The antibody Fv examined here covered a largely helical surface of a DUF309 domain-containing protein from Cyanobacteriota, where aromatic and aliphatic side chains lay among charged ones.

Target sequence: MDENIGLDLGIEQFNRQDFYACHDTLEAVWLEANPMEKNFYQGILQIAVAHYHLSNHNWRGAVTLLGEGIRRLRNFRPHHRGVDIENLFQTSALLLQDLQAIAPEKLPQWLDQASKEQLAPQIKVESK

Starting design: VH: QVQLVQSGAEVKKPGSSVKVSCKASGGIFSRYYYSWVRQAPGQGLEWMGSINLLLGAINYAQKFQGRVTITADESTSTAYMELSSLRSEDTAVYYCARGLDYSFKHWGQGTLVTVSS VL: DIQMTQSPSSVSASVGDRVTITCRASQGENLPVNWYQQKPGKAPKLLIYATSILDSGVPSRFSGSGSGTDFTLTISSLQPEDFATYYCQQGYNPVTFGQGTKVEIK

Here is the predicted structure of the unmutated complex.
């Protein structure tokens, strides 16, 4: 898949909460990416999978992949390939902190409250 | 493209063991669940167990606990299922499946294991 | 273990018909239920995951819904290629499948 088309599609999928599709799209890009770019794509797709697990009440999967994804994006801050990585990094780190502060069995109630407070994640892009 | 390619059909005697392989291509091998599901002739789908490579967890269906062993080899991107103490009722097609959780998005082609004397 | 009971066990329908298959879990809350299509001699194919999300490339005539212990797969306008057996599956450990529903074209 063309790298720019795949990145744009993956971001669009993420922003409409199609997290599994975002993972698949960005993994296809990741597979053929230059070694220097692999952590950029993997970091984003792991955050997407974390949100997929979150929506399915898998607390441990969500926390693990958020931590890994955040770590992989560290060196691409503040922006990379037109993506606001600083925002994604900071919002994901705050989400991780919030999840680590709740009991895993309370996740369904926490998610219901978060949905009512409009906490859907977004990847922001600069004008292209 | 994601592919799961399983080892070929096997004919086994009762009391023996079988080990089926599932080679994965495409994707980040160590970030998936690999699951084994069997189907006896004319029957439904039966989950045997899974390995969650992200967390290193292995879970088996109670029916197969003690007879099934699921492993993975990251260096060859291959998952394995070994079923011991085979009986005639173990005759089935054995599938491997892969997903981000227990939603089985990708399936191998299946491996027929026939147990007969 | 959560048992998944499908109904009907088989259905005979015409092209264009609306077909509904139900699956009931013996227990559980917030179950993610997946649906698979299987044609003779082939591996199952994922249609729906997380109860209601259509897998990529699956025709929009397929839909899933449910809450609590009651789950439904709907084919809004049956096509000849939809002849198959359908399985529900709940996505918690230990994983369990429904017994299957055979859809036959009249």
């Amino acid at each position: 898949m063309d790298e720019n088309i795949g990145l744009d599609l993956g971001i669009e999928q993420f922003n409409r909460q199609d997290f599994y599709a975002c993972h698949d799209t960005l993994e296809a890009v990741w597979l053929e990416a230059n070694p220097m770019e692999k952590n950029f794509y993997q970091g984003i797709l792991q955050i997407a999978v974390a949100h997929y697990h979150l929506s399915n009440h898998n607390w441990r999967g969500a926390v693990t992949l958020l931590g890994e994804g955040i770590r992989r994006l560290r060196n691409f801050r503040p922006h990379h390939r037109g993506v606001d990585i600083e925002n994604l990094f900071q919002t994901s780190a705050l989400l991780l902190q919030d999840l680590q502060a709740i009991a895993p069995e309370k996740l369904p109630q926490w998610l219901d409250q978060a949905s009512k407070e409009q906490l859907a994640p977004q990847i922001k892009v600069e004008s292209k | 493209q994601v592919q799961l390619v399983q080892s070929g059909a096997e004919v086994k005697k009762p009391g023996s063991s079988v080990k089926v392989s599932c080679k994965a291509s495409g994707g980040i091998f160590s970030r998936y669940y690999y699951s084994w599901v069997r189907q006896a002739p004319g029957q439904g789908l039966e989950w045997m167990g899974s390995i969650n490579l992200l967390l290193g967890a292995i879970n088996y269906a109670q029916k197969f606990q003690g007879r099934v062993t699921i492993t993975a080899d990251e260096s060859t991107s291959t998952a394995y299922m070994e079923l011991s103490s085979l009986r005639s009722e173990d005759t089935a097609v054995y599938y491997c499946a892969r997903g981000l959780d227990y939603s089985f998005k990708h399936w191998g082609q299946g491996t027929l294991v026939t147990v007969s004397s | 273990d959560i048992q998944m009971t499908q109904s009907p066990s088989s259905v005979s329908a015409s092209v264009g018909d609306r077909v509904t298959i139900t699956c009931r879990a013996s227990q559980g809350e917030n179950l993610p239920v997946n649906w698979y299509q299987q044609k003779p001699g082939k591996a199952p194919k994922l249609l729906i995951y997380a109860t209601s999300i259509l897998d990529s490339g699956v025709p929009s005539r397929f839909s899933g819904s449910g809450s609590g212990t009651d789950f439904t797969l709907t084919i809004s306008s049956l096509q000849p290629e939809d002849f198959a057996t359908y399985y529900c599956q709940q996505g918690y450990n230990p994983v369990t499948f429904g017994q299957g529903t055979k859809v036959e074209i009249k």

The surface ran from Tyr20, His23 and Glu27 across Val49 and Tyr52 to Arg60, Thr64 and Leu65, and was met mainly by the VH loops. Binder residues are marked VH or VL and numbered sequentially along each chain; unmarked residues belong to the target. Every structure and every verdict on binding came from computation, not measurement. Each mutant was made from, and compared with, the best design so far, termed the incumbent.

## Mutant 1

VH Ser103Gln + VL Tyr49Arg greatly weakened predicted binding. VH Gln103 kept the hydrogen bond to Tyr52, while VL Arg49 gained a salt bridge to Asp18 but gave up the tyrosine's packing against Tyr52. Further away, VH Arg31 swung from Glu68 to Glu27 and VH Ile28 left Leu45, suggesting a wider disturbance.

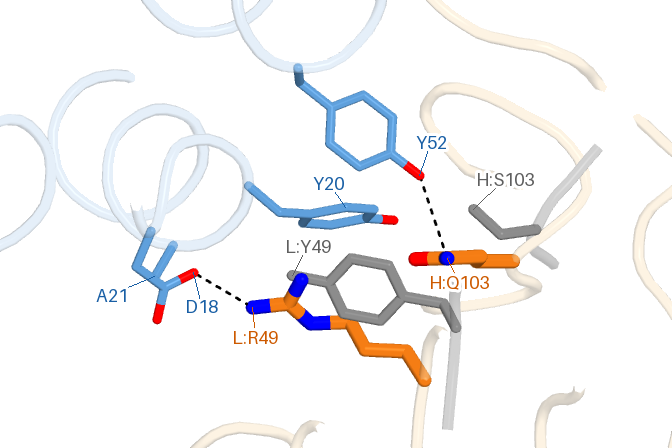
VL Tyr49Arg + VH Ser103Gln near Asp18, Tyr20 and Tyr52, with old side chains gray, new ones orange and target residues blue. The close-ups each come from a single predicted structure, whose polar contacts are dashed; the discussion ignores those that don't recur across predictions.

## Mutant 2

Relative to the incumbent, VH Gly99Asn + VH Leu100Ile + VL Asn30Ile + VL Tyr49Asn sharply lowered predicted affinity. No reliable pose emerged. VH Leu100 had lain against Tyr20, His23 and Val49, where a differently branched side chain might fit poorly, but the four changes could not be separated.

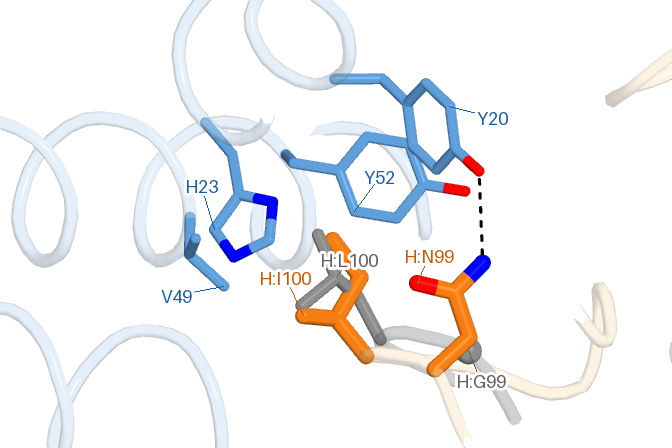
VH Leu100Ile + VH Gly99Asn beside Tyr20, His23, Val49 and Tyr52.

## Mutant 3

The VH Asp101Gly + VH Ser103Ile mutant was severely impaired in modelled binding and could not be placed with confidence. Both original CDR-H3 residues had hydrogen-bonded to Tyr52. Neither replacement has a polar side chain, and glycine may also have loosened the loop.

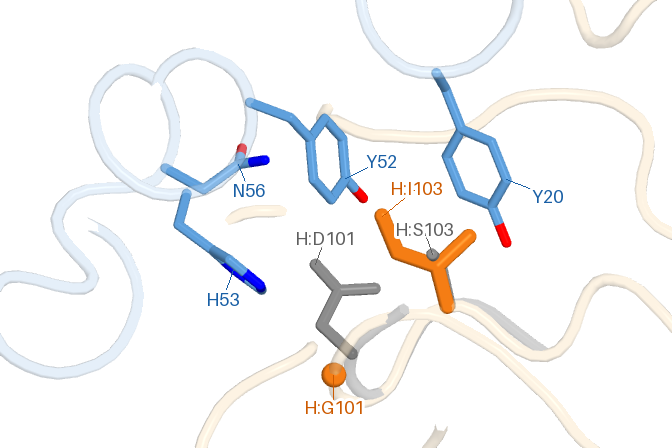
VH Asp101Gly + VH Ser103Ile laid onto the incumbent's pose, near Tyr20 and Tyr52.

## Mutant 4

According to the model, VH Ile28Val + VH Leu55Ile probably reduced affinity substantially. The pose became uncertain. VH Ile28 had nestled among Glu27, Trp30, Gln42 and Leu45, and VH Leu55 against Arg60 and Thr64. The shorter valine may have underfilled its site, although it was never tested alone.

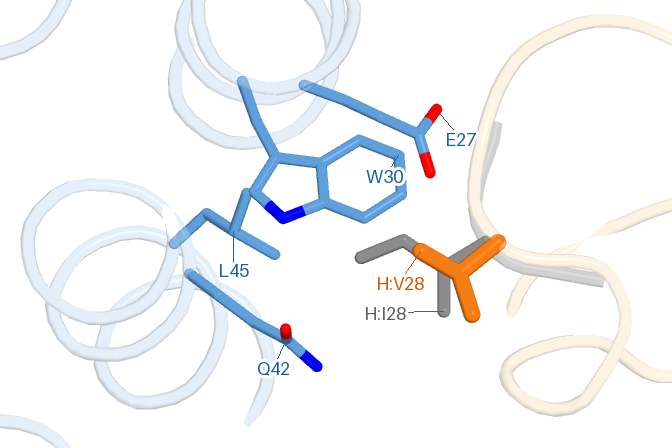
VH Ile28Val laid onto the incumbent's pose, among Glu27, Trp30, Gln42 and Leu45.

## Mutant 5

VH Tyr32His + VH Asp101Met + VL Leu31Ile + VL Pro32Lys strengthened predicted binding, and the mutant became the incumbent. VH Met101 exchanged a hydrogen bond to Tyr52 for packing across Tyr52, His53, Asn56 and Asn58, a patch plausibly suited to a long, flexible, uncharged side chain. VH His32 hydrogen-bonded to His23, whereas the tyrosine had bonded to Glu27. VL Lys32 newly reached the Ser55 backbone, while VL position 31 remained without steady contact. VH Tyr33 also engaged His53 and Asn58. The credit belonged to the set as a whole.

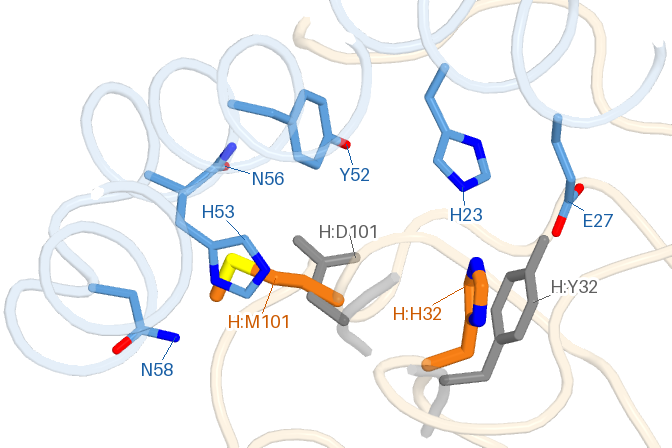
VH Asp101Met + VH Tyr32His with His23, Glu27, Tyr52, His53, Asn56 and Asn58.

## Mutant 6

Against the new incumbent, VH Lys105Asn + VL Tyr49Phe lowered computed affinity markedly, leaving no dependable pose. VH Lys105 had formed a salt bridge with Asp24, and VL Tyr49 a hydrogen bond with Asp18. Removing both the charge and the hydroxyl presumably deprived this acidic edge of its partners.

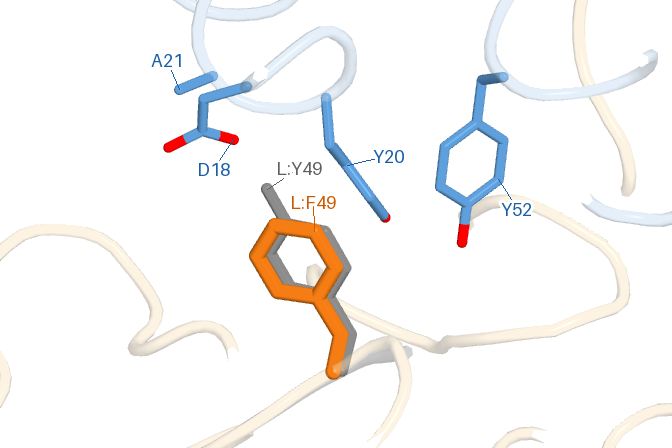
VL Tyr49Phe laid onto the incumbent's pose, near Asp18, Tyr20 and Tyr52.

## Mutant 7

In predicted binding, the VL Lys32Gly + VL Tyr49Asp mutant was heavily impaired. Glycine forfeited the bond to Ser55. VL Asp49 hydrogen-bonded to Tyr52 but lost Tyr20 and Asp18, the latter perhaps through charge repulsion. The pose shifted, and the VH Leu100 backbone lost its hydrogen bond to Tyr20.

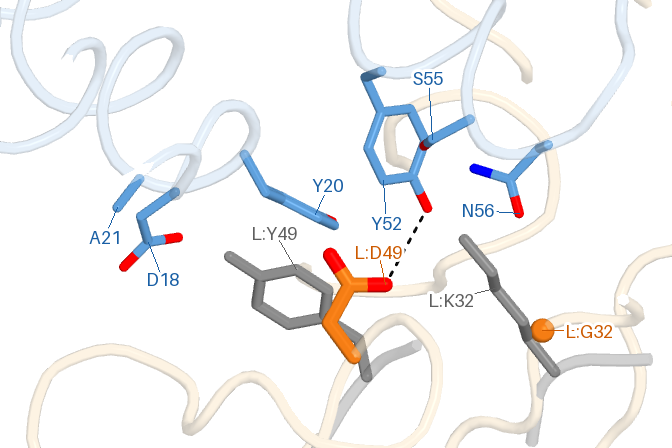
VL Tyr49Asp + VL Lys32Gly near Asp18, Tyr20, Tyr52 and Ser55.

## Mutant 8

The model indicated that VH Leu55Asp + VH His106Asn probably boosted affinity, and both changes were carried forward. Where leucine had rested against Arg60 and Thr64, VH Asp55 formed a salt bridge with Arg60. Charge pairing was the likelier explanation, since VH position 106 made no steady contact in either form, though an indirect effect remained possible.

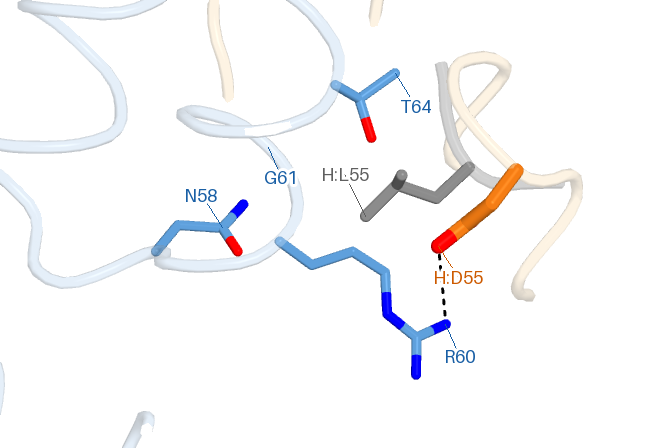
VH Leu55Asp beside Arg60 and Thr64.

## Mutant 9

VL Ile53Leu + VL Tyr92Met left predicted binding essentially as it was, and the incumbent stood. The original residues had only grazed Asp18 and Asn56, respectively, and their replacements made no lasting contact. Both positions appeared peripheral.

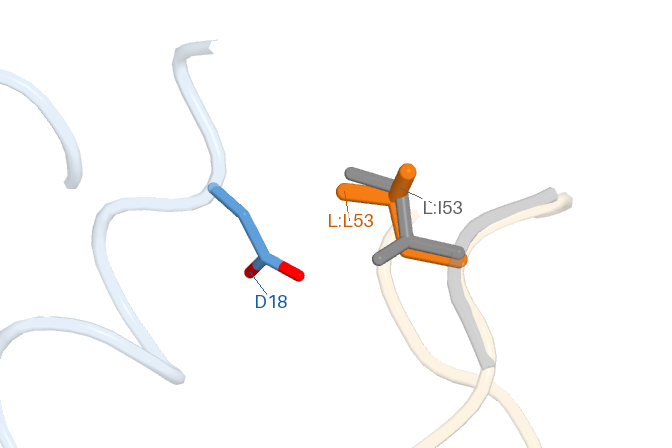
VL Ile53Leu near Asp18.

## Mutant 10

With the incumbent as baseline, VH Arg98Tyr + VL Asn30Gly greatly lowered modelled affinity. The neutral tyrosine abandoned the arginine's salt bridge to Glu27, probably a costly loss. VL position 30 had no steady contact before or after, but nearby VL Lys32 lost its bond to Ser55, so the glycine may have contributed.

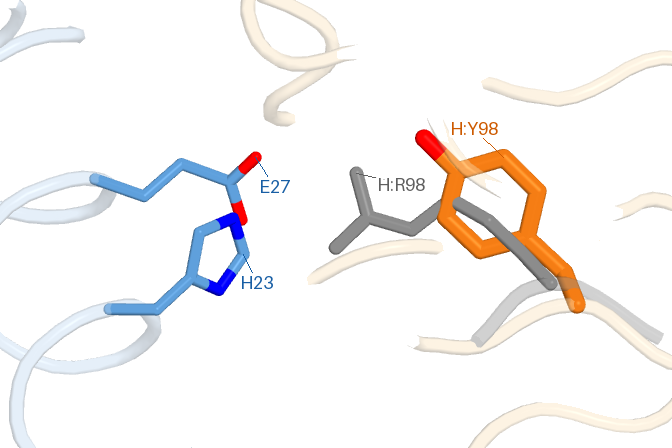
VH Arg98Tyr near His23 and Glu27.

## Mutant 11

The VH Tyr33Leu + VH Met101Leu mutant was predicted to bind less well. VH Leu33 reproduced neither the tyrosine's packing on His53 nor its hydrogen bond to Asn58. VH Leu101 retained Tyr52, His53 and Asn56 but also missed Asn58, suggesting that reach mattered here as well as hydrophobicity.

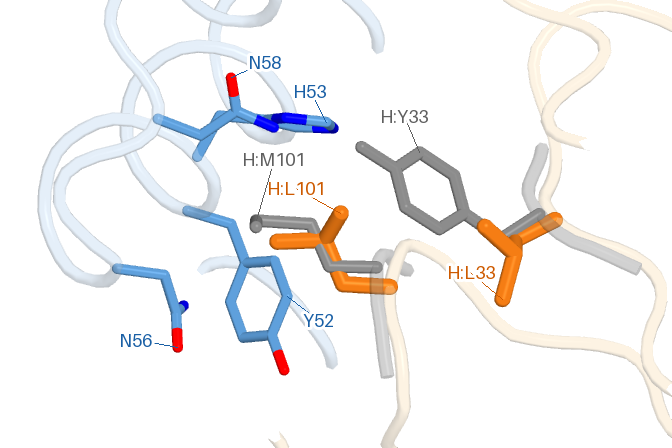
VH Met101Leu + VH Tyr33Leu with Tyr52, His53, Asn56 and Asn58.

## Mutant 12

By the model's estimate, VH Gly26Ala + VH Asp55Lys + VH Gly99Leu + VL Asn30Gly probably cut affinity steeply. No credible pose was found. Lysine replaced the acidic partner of Arg60 with a like charge, a plausible liability. The two VH glycines had only brushed Leu31 and Tyr20, but larger residues might have strained their loops.

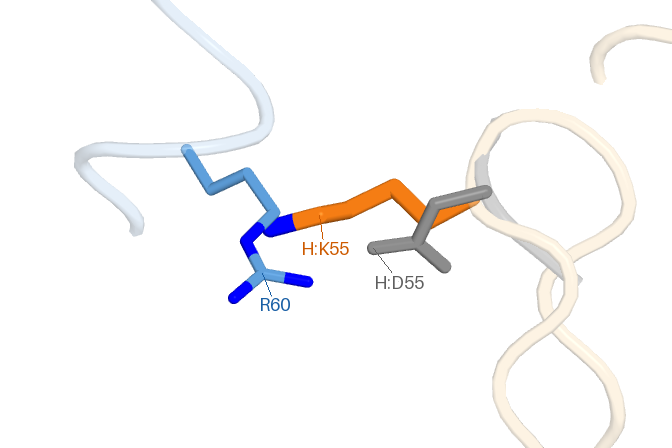
VH Asp55Lys laid onto the incumbent's pose, beside Arg60.

## Mutant 13

VH Gly26His + VH Leu54Phe + VH Gly99Asp + VL Lys32Val weakened predicted binding considerably. VH Phe54 extended its packing from Leu65 to His53 and Thr64, yet VH Tyr33 lost His53 and Asn58, possibly through crowding. VL Val32 relinquished Ser55, and the VH Leu100 backbone bond to Tyr20 disappeared. Neither glycine replacement gained a steady contact.

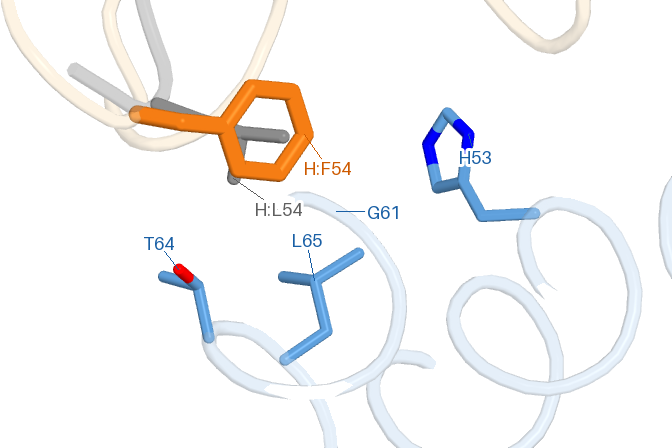
VH Leu54Phe with His53, Thr64 and Leu65.

## Mutant 14

Compared with the incumbent, VH Tyr33Phe + VH Leu100Tyr sharply reduced expected affinity. VH Tyr100 kept the leucine's contacts, added His53 and hydrogen-bonded to His23. However, VH Phe33, lacking a hydroxyl, scarcely reached His53 or Asn58, and VL Lys32 lost Ser55. The extra contacts apparently failed to offset these losses, and the larger ring may itself have displaced its neighbours.

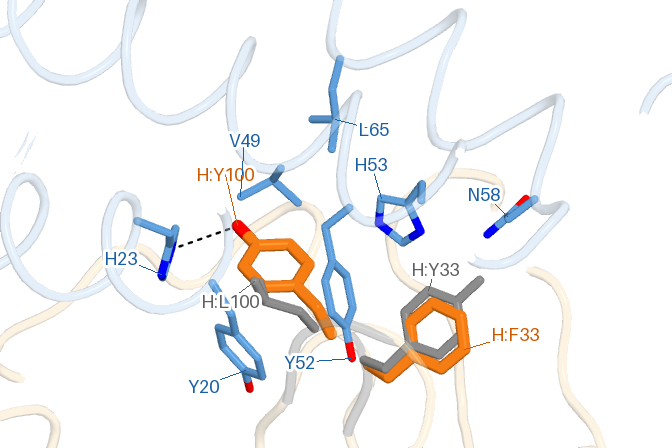
VH Leu100Tyr + VH Tyr33Phe with Tyr20, His23, Val49, Tyr52, His53 and Asn58.

## Mutant 15

Modelled binding was improved in the VH Arg31Ile + VH Leu54Ile mutant, which became the incumbent. VH Ile31 traded the salt bridge with Glu68 for packing on Gln46 and Leu65, while VH Ile54 kept Leu65 and added Thr64. Burying this largely nonpolar patch may have been worth more than an ion pair, although the individual contributions were unresolved.

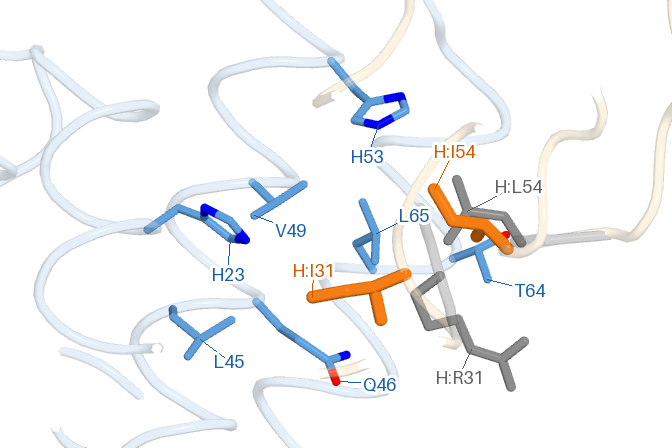
VH Arg31Ile + VH Leu54Ile with Gln46, Thr64 and Leu65.

## Mutant 16

In the model, VH Ile54Met + VH Lys105Tyr probably lowered affinity. VH Met54 exchanged Thr64 for His53, and VH Tyr33 lost its packing there, as it had alongside VH Phe54. VH Tyr105 hydrogen-bonded to Tyr52 but sacrificed the Asp24 salt bridge, and the backbones of VH Leu100 and VH Ser103 both lost their bonds to Tyr20.

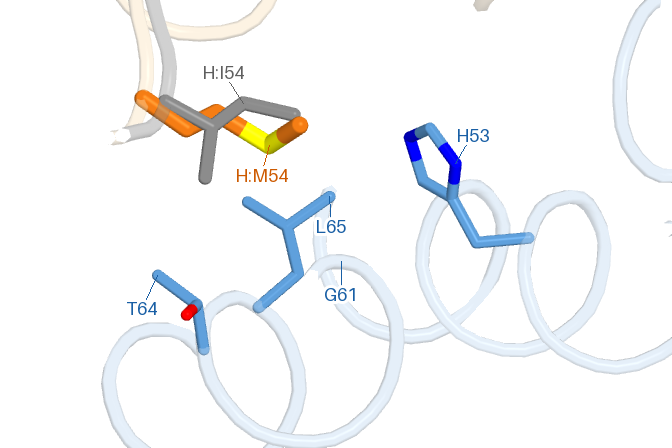
VH Ile54Met with His53, Thr64 and Leu65.

## What the target favored

Mutant 15 was the best design overall, with a confidently modelled interface and far better predicted binding than the start. It carried VH Arg31Ile + VH Tyr32His + VH Leu54Ile + VH Leu55Asp + VH Asp101Met + VH His106Asn + VL Leu31Ile + VL Pro32Lys.

Final design: VH: QVQLVQSGAEVKKPGSSVKVSCKASGGIFSIHYYSWVRQAPGQGLEWMGSINLIDGAINYAQKFQGRVTITADESTSTAYMELSSLRSEDTAVYYCARGLMYSFKNWGQGTLVTVSS VL: DIQMTQSPSSVSASVGDRVTITCRASQGENIKVNWYQQKPGKAPKLLIYATSILDSGVPSRFSGSGSGTDFTLTISSLQPEDFATYYCQQGYNPVTFGQGTKVEIK

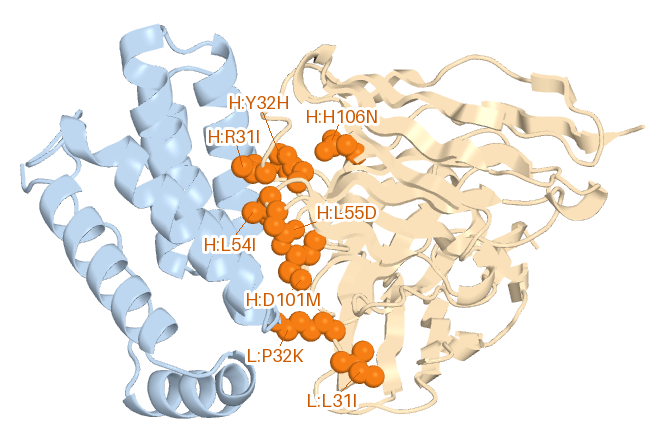
The final complex, with the target pale blue, the binder pale orange and side chains differing from the start shown as orange spheres.

Because changes came in groups, the preferences at single positions remained inferences. The predictions favored aliphatic side chains over much of the surface: VH Ile28 against Trp30 and Leu45, VH Ile31 and VH Ile54 around Leu65, VH Leu100 among Tyr20, His23, Val49 and Tyr52, and the longer VH Met101 spanning Tyr52 to Asn58. They favored hydrogen-bonding side chains at VH His32 for His23, VH Tyr33 for Asn58, VH Ser103 for Tyr52, VL Lys32 for the Ser55 backbone and VL Tyr49 for Asp18. Opposite charges were preferred at VH Arg98 for Glu27, VH Lys105 for Asp24 and VH Asp55 beside Arg60, although that last pair only packed together in the final model.

The predictions argued against removing these polar partners, placing lysine beside Arg60, replacing VH Gly99, or putting longer or bulkier residues at VH positions 54 and 100. New contacts were best avoided where they came at the expense of the CDR-H3 backbone bonds to Tyr20 or the hold of VH Tyr33 on His53 and Asn58.